# Exploring a nanobody interface on an NPCBM/NEW2 domain

A phenylalanine on a surface loop marks this site on the target, an NPCBM/NEW2 domain-containing protein from Nonomuraea. The binder is a nanobody that meets it with both CDR loops and framework. Every structure and binding effect described here is computed, not measured.

Target sequence: MVVAGCGEPSQSPPATTTTQRAESRYLGEFTVLAGNPAFEIANVNGQPYANSVVVSLFTSPNQIEYDLSRDWQRLKATVGVRDDAPANSRARFEVYGDGNRLYRKDLSFGQAEKIDVDVTRVLRLRMVNTWLTGDSTYSVVWGDAILER

Starting nanobody: QVQLVESGGGLVQPGGSLRLSCAASGSISRINARGWYRQAPGKQRELVAHINSNGNTNYADSVKGRFTISRDNAKNTVYLQMNSLKPEDTAVYYCNEKALVPVGTGRRRNKEYESWGQGTQVTVSS

Co-folded model of the target and the binder:
């Protein structure tokens, strides 16, 4: 006969206060250390992304910097040129973690790319966009950019 | 919003140079890009060059190495130095400003404003 739990002198451990941390957080919710991105809905290649980091390429290269505090593992997004850009638009997307390039791709209007970048132990995240071609200045999108851990 | 007035256009031989000026007045946003666009007959208006308030510049591929955009903040004026001009540079050149104004109290959002000059003709011909 198993005397499990009945009369067991096992006591609850002393109460330990534990702060529960979110498993994911939209990048647009973070305080920006440098840059002027928007946190808003944007369309890329015919699809809406409600929680995007949007970058106006009035300046190029355009840099955004975040403090990740080494708290995160993955940066995920769908990246591309915003759908209201001229059809000949082409822009560069780069991700740097603590000065090391983690991602680079040149994308034309109408292209979208899902990215999944390893940011484990990254303290400073830097996202860089460069205007390559286009008939006007335009915006680029880090669609639903999210940090996961 | 700003008012933008261009000057400096004209007729020039191939290989020649011109300097365009764009004077700005009125409300000037701290987050802006000023630039030059051009439109040749029968073509859509295209970006030539732009410069932001921090001095960073961008150029269309067709003019890199030949054209230089600059600004004089004291005069609120942006210049386009055009060297080694070619017949395909013939167009009406327009000054433009785009500005971002942060709006809202929740999520960060930006409202874009745009202003255009009246244009100045550049003709490159033998």
């Amino acid at each position: 006969m198993v005397v499990a739990g009945c009369g067991e002198p096992s006591q609850s451990p002393p109460a330990t206060t534990t702060t529960q941390r979110a498993e994911s957080r939209y990048l647009g919710e973070f305080t920006v250390l440098a840059g002027n991105p928007a946190f808003e809905i944007a369309n890329v290649n015919g699809q809406p992304y409600a929680n995007s980091v949007v970058v106006s390429l009035f300046t190029s290269p355009n840099q955004i910097e975040y403090d990740l505090s080494r708290d995160w593992q993955r940066l995920k997004a769908t990246v591309g040129v915003r759908d209201d850009a001229p059809a000949n638009s082409r822009a560069r997307f780069e991700v740097y973690g603590d000065g090391n390039r983690l991602y680079r791709k040149d994308l034309s209007f109408g292209q979208a790319e899902k990215i999944d970048v390893d940011v484990t132990r990254v303290l400073r995240l830097r996202m860089v966009n460069t205007w390559l071609t286009g008939d006007s200045t335009y915006s680029v999108v880090w669609g639903d950019a999210i940090l996961e851990r | 919003q700003v008012q933008l007035v261009e000057s400096g256009g004209g007729l020039v031989q191939p290989g020649g140079s011109l300097r365009l000026s764009c004077a700005a007045s009125g409300s000037i946003s701290r987050i802006n890009a000023r630039g030059w666009y051009r439109q040749a007959p029968g073509k859509q208006r295209e970006l030539v060059a732009h410069i932001n308030s921090n001095g960073n510049t961008n150029y269309a591929d067709s003019v890199k190495g030949r054209f230089t955009i600059s600004r004089d903040n004291a005069k609120n004026t942006v210049y386009l130095q055009m060297n080694s001009l070619k017949p395909e540079d013939t167009a009406v050149y327009y000054c433009n400003e785009k500005a971002l104004v942060p709006v809202g109290t929740g999520r960060r959002r930006n409202k874009e404003y745009e202003s255009w000059g009246q244009g100045t003709q550049v003709t490159v011909s033998s």

Numbering runs sequentially along each chain, without an antibody scheme. Mutations are always in the binder, and each step builds on, and is compared with, the best design so far.

## CDR3 and the surface around target Phe58

Step 1. What does p.Glu112Tyr do in CDR3?

Prediction: Computed binding goes down sharply. Glu112 hydrogen-bonds to target Ser56 and rests against target Phe58, while the tyrosine variant cannot be placed reliably. A bulky ring probably fits poorly where a carboxylate meets a hydroxyl.

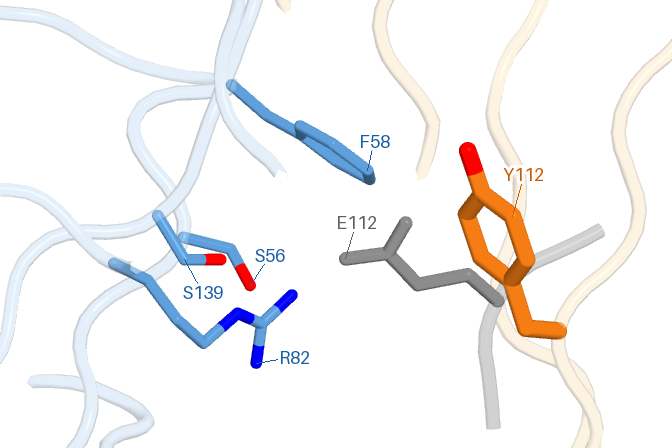
The p.Glu112Tyr mutation is overlaid on the earlier pose, with the old side chain gray, the new one orange, and target residues including Ser56 and Phe58 blue. Dashes in these pictures mark polar contacts in a single prediction; the discussion ignores those that don't recur across predictions.

Step 2. How does p.Leu100Pro fare in the same loop?

Prediction: Predicted affinity falls steeply. Leu100 lies against target Ser56 and Phe58, and no dependable complex emerges with proline. Its short ring may remove hydrophobic cover while constraining the backbone.

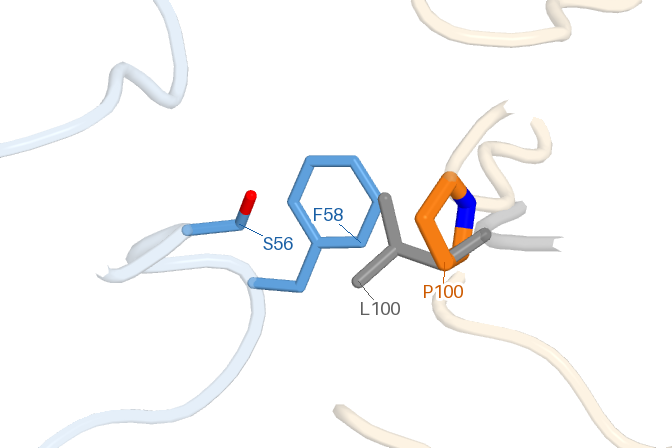
Target Ser56 and Phe58 appear with p.Leu100Pro on the earlier pose.

Step 3. What about p.Ala99Ile, next door?

Prediction: Predicted affinity rises, and Ile99 is carried forward. Both residues only graze target Phe58, so the contacts do not explain the gain.

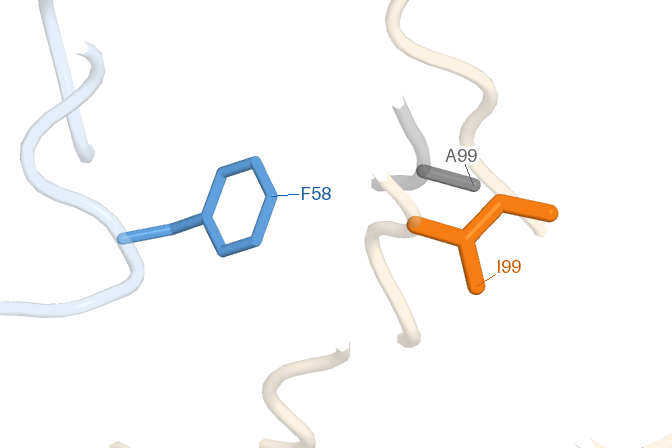
The p.Ala99Ile mutation is shown with target Phe58.

Step 4. What follows from p.Arg107Gly, farther along CDR3?

Prediction: Computed binding goes down. Arg107 leans on target Phe39 and hydrogen-bonds to target Asn51, whereas glycine keeps no lasting contact. A new contact between binder His50 and target Trp131 apparently cannot compensate.

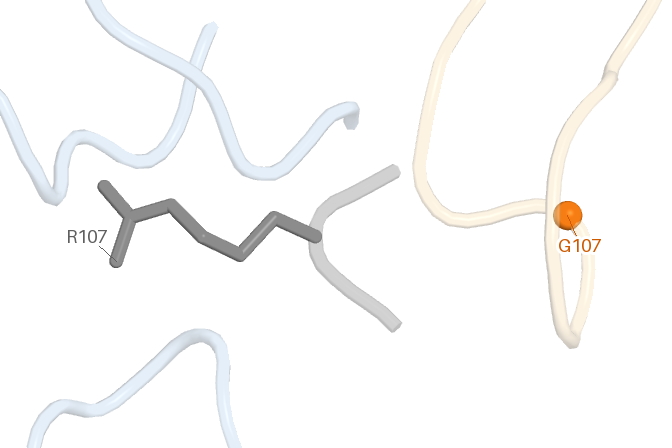
In this overlay of p.Arg107Gly, no target residue is near enough to draw.

Step 5. Does swapping isomers with p.Leu100Ile matter?

Prediction: There is a large fall in predicted affinity. Both side chains touch target Phe58, so contacts alone give no reason. Together with the proline result, this suggests that leucine's particular shape matters.

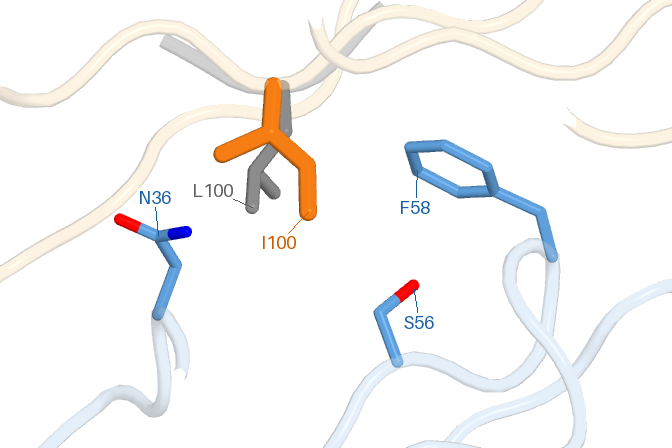
Target Asn36, Ser56 and Phe58 accompany p.Leu100Ile.

Step 6. What happens when p.Lys98Gln removes a CDR3 charge?

Prediction: Computed binding goes far down. Lys98 lies along target Phe58 and hydrogen-bonds to target Thr137; the variant has no trustworthy bound arrangement. Glutamine may lack the reach to do both jobs.

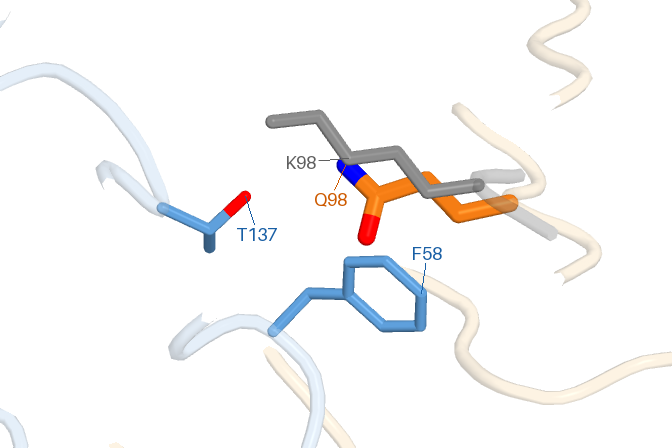
The earlier pose carries p.Lys98Gln beside target Phe58 and Thr137.

Step 7. How does CDR3 respond to p.Asn110Trp?

Prediction: Predicted affinity falls sharply. Asn110 hydrogen-bonds to the backbone of target Asn36. Tryptophan instead presses against target Asn36 and Pro37, with a backbone hydrogen bond to the latter, and binder Asn56 gains a bond to the backbone of target Ser60. These added contacts do not explain the loss, though the loop may prefer a small polar partner.

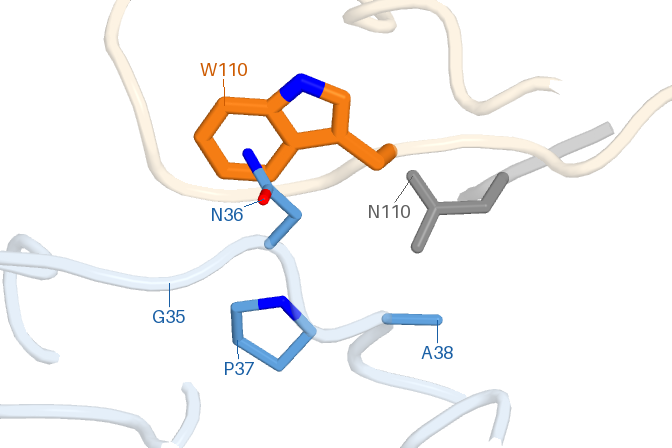
The p.Asn110Trp mutation appears with target Gly35 through Ala38.

Step 8. What does a hydroxyl offer in p.Lys98Thr?

Prediction: Computed binding goes down heavily. Lysine's contacts with target Phe58 and Thr137 give way to an uncertain placement. Threonine can hydrogen-bond, but like glutamine it is shorter and uncharged, and either difference could matter.

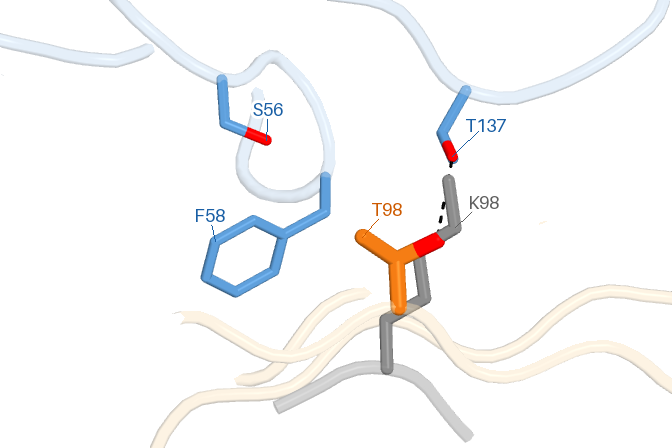
Target Ser56, Phe58 and Thr137 are drawn with p.Lys98Thr.

## CDR2 and its neighbouring loops

Step 9. What comes of p.Asn58Leu in CDR2?

Prediction: Computed binding goes up, and Leu58 joins Ile99 in the best design so far. Old and new residues both sit against target Trp131. A nonpolar leucine plausibly suits that broad indole ring better than an amide, which is costly to withdraw from water.

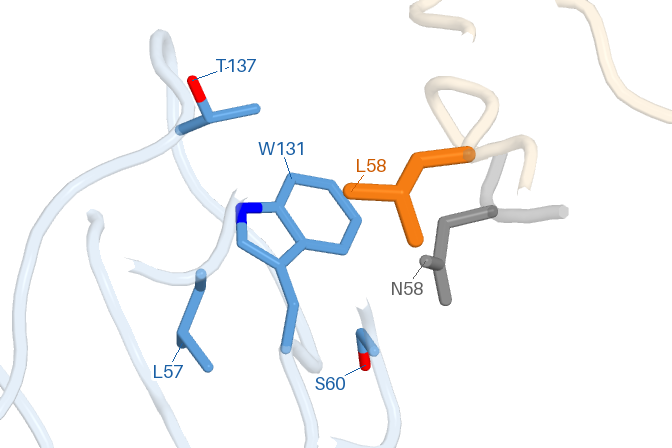
The p.Asn58Leu mutation is shown with target Leu57, Ser60, Trp131 and Thr137.

Step 10. How do two new rings in CDR1 and CDR3, p.Ala33Phe/p.Lys98Phe, fare?

Prediction: Predicted affinity falls a long way. Ala33 and Lys98 both touch target Phe58, and the lysine also hydrogen-bonds to the side chain and backbone of target Thr137. The variant finds no convincing fit. Crowding and lost hydrogen bonds are plausible causes, but neither mutation can be singled out.

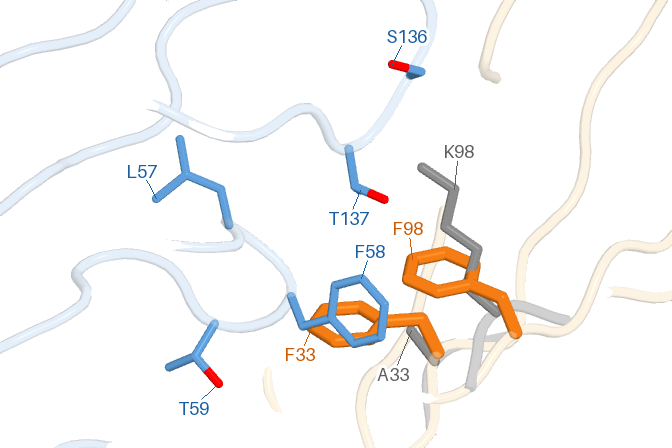
The pair p.Ala33Phe/p.Lys98Phe is overlaid on the earlier pose near target Phe58 and Thr137.

Step 11. What does p.Asn56Ile/p.Arg107Gly do across CDR2 and CDR3?

Prediction: The pair sends computed binding down. Binder Asn56 touches target Thr59 and hydrogen-bonds to the backbone of target Ser60, while isoleucine merely brushes target Ser60 and Pro61. Gly107 gives up target Phe39, Ala50 and Asn51, and a few contacts change elsewhere. Since p.Arg107Gly is unfavorable alone, the share due to Ile56 is unclear.

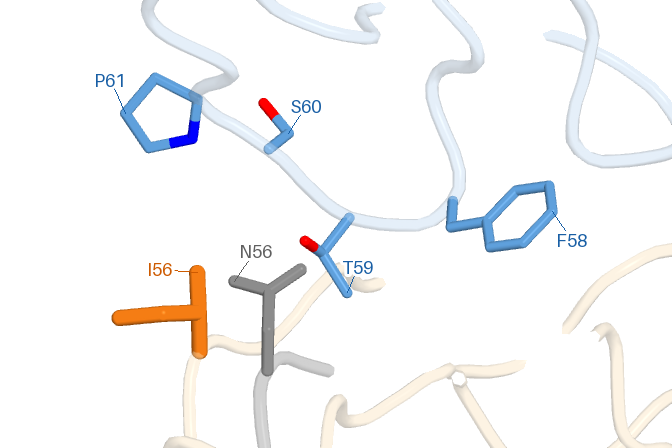
Target Phe58 through Pro61 appear beside p.Asn56Ile.

Step 12. What is the effect of p.Ala33Trp in CDR1?

Prediction: Predicted affinity falls steeply. Alanine's methyl group sits against target Phe58, and the tryptophan variant yields no reliable complex. There is probably too little room for an indole.

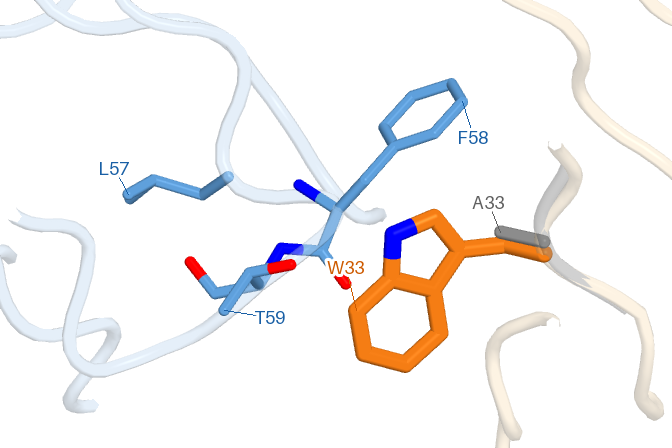
The earlier pose shows p.Ala33Trp with target Leu57, Phe58 and Thr59.

Step 13. What does a negative charge from p.Asn54Asp do in CDR2?

Prediction: Computed binding holds about level, and the mutation is not kept. Neither residue engages the target consistently, which fits the lack of effect.

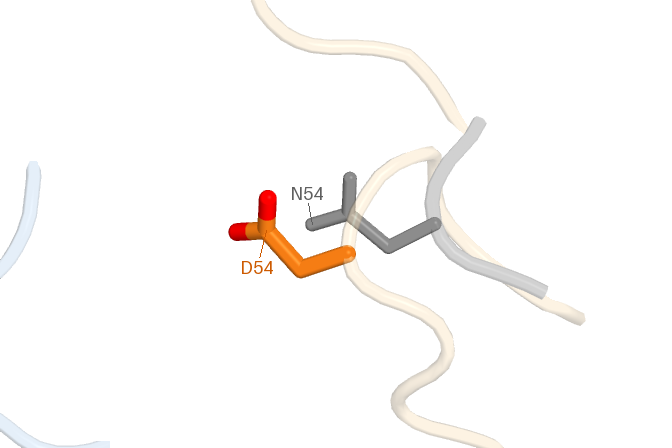
The p.Asn54Asp mutation has no target residue close enough to show.

Step 14. How does a hydrophobic replacement, p.Arg107Ile, perform?

Prediction: Predicted affinity falls. Isoleucine keeps the contact with target Phe39 but loses arginine's hydrogen bonds to target Asn51 and the backbone of target Ala50. With glycine also unfavorable, arginine's polar tip seems to contribute something that packing cannot replace.

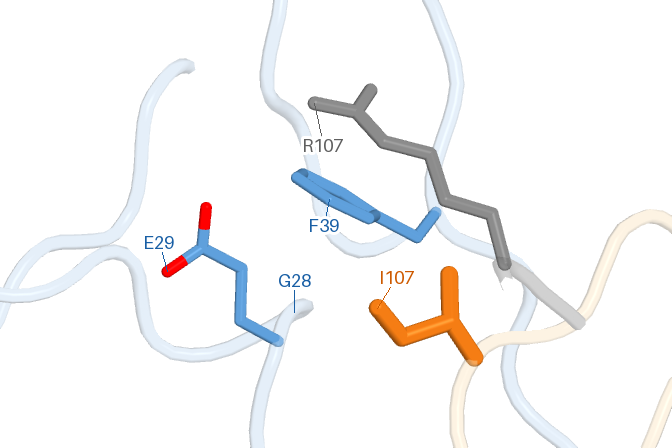
An overlay shows p.Arg107Ile with target Gly28, Glu29 and Phe39.

Step 15. What results from p.Asn54Asp/p.Gly104Pro, in CDR2 and CDR3?

Prediction: Computed binding goes up, and both mutations are kept. Neither position holds a stable target contact before or after, though framework Glu46 now rests against target Asp135. Asp54 alone changes little, so Pro104 may help by stiffening CDR3, either by itself or in combination with it.

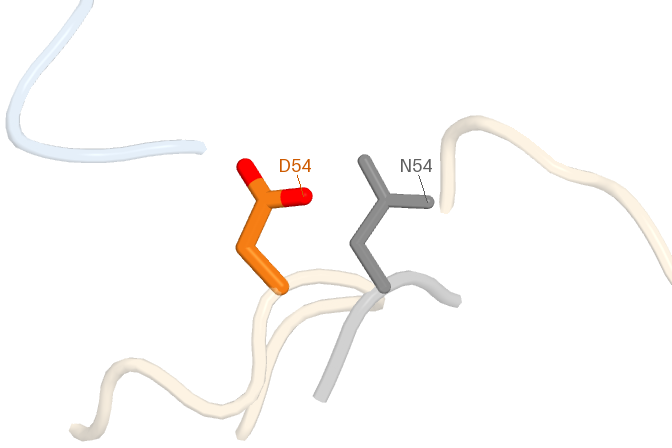
The p.Asn54Asp mutation appears without any target residue in drawing range.

Step 16. How does p.Ala33Trp behave on this updated design?

Prediction: Predicted affinity again falls sharply. The binder shifts, and tryptophan meets target Trp131, Ser136 and Thr137 instead of Phe58. Binder Glu112 gains contact with target Phe58, but Glu46 leaves target Asp135 and binder Leu47 loses its backbone hydrogen bond to that residue. The ring seems to fit only by displacing the interface.

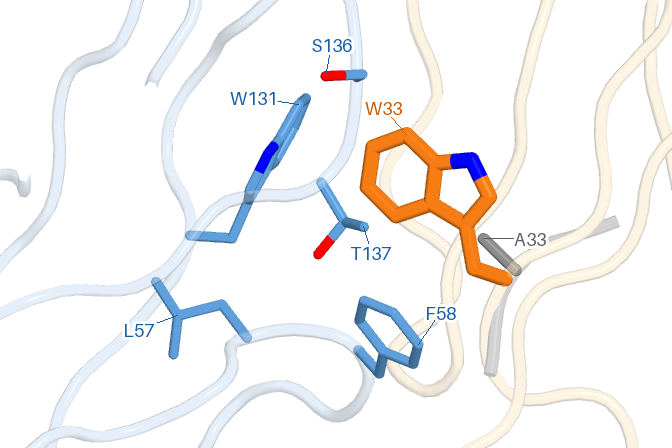
The new pose shows p.Ala33Trp overlaid near target Phe58, Trp131, Ser136 and Thr137.

## The whole interface

The best design overall comes from step 15 and carries p.Asn54Asp/p.Asn58Leu/p.Ala99Ile/p.Gly104Pro. Its predicted affinity is far above that of the start, and its interface is modelled with confidence.

Final nanobody: QVQLVESGGGLVQPGGSLRLSCAASGSISRINARGWYRQAPGKQRELVAHINSDGNTLYADSVKGRFTISRDNAKNTVYLQMNSLKPEDTAVYYCNEKILVPVPTGRRRNKEYESWGQGTQVTVSS

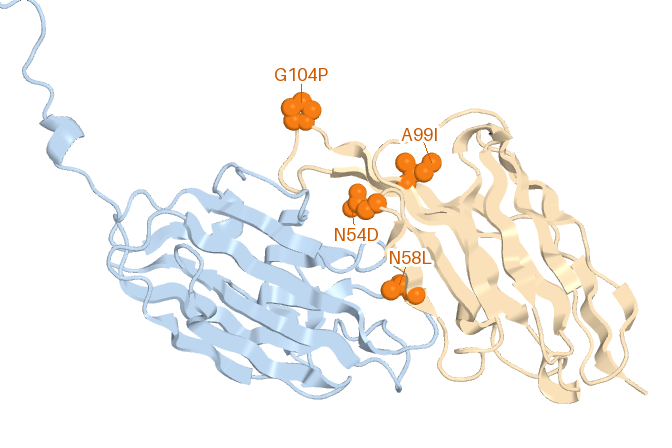
The final complex shows the target in pale blue, the binder in pale orange and the changed side chains as orange spheres.

Around target Phe58, the predictions favor a small Ala33, a long, charged Lys98 that also reaches target Thr137, and leucine at binder position 100. They also favor polar partners nearby: Glu112 for target Ser56, Asn110 for the backbone of target Asn36, and Arg107 spanning target Phe39, Ala50 and Asn51.

At target Trp131, they prefer a hydrophobic Leu58, alongside framework Leu47, which also bonds to the backbone of target Asp135. Ile99 and the Asp54/Pro104 pair are favored despite little direct contact. The predictions argue against aromatic bulk at binder positions 33, 110 and 112, against shortening Lys98 or Arg107, and against reshaping Leu100.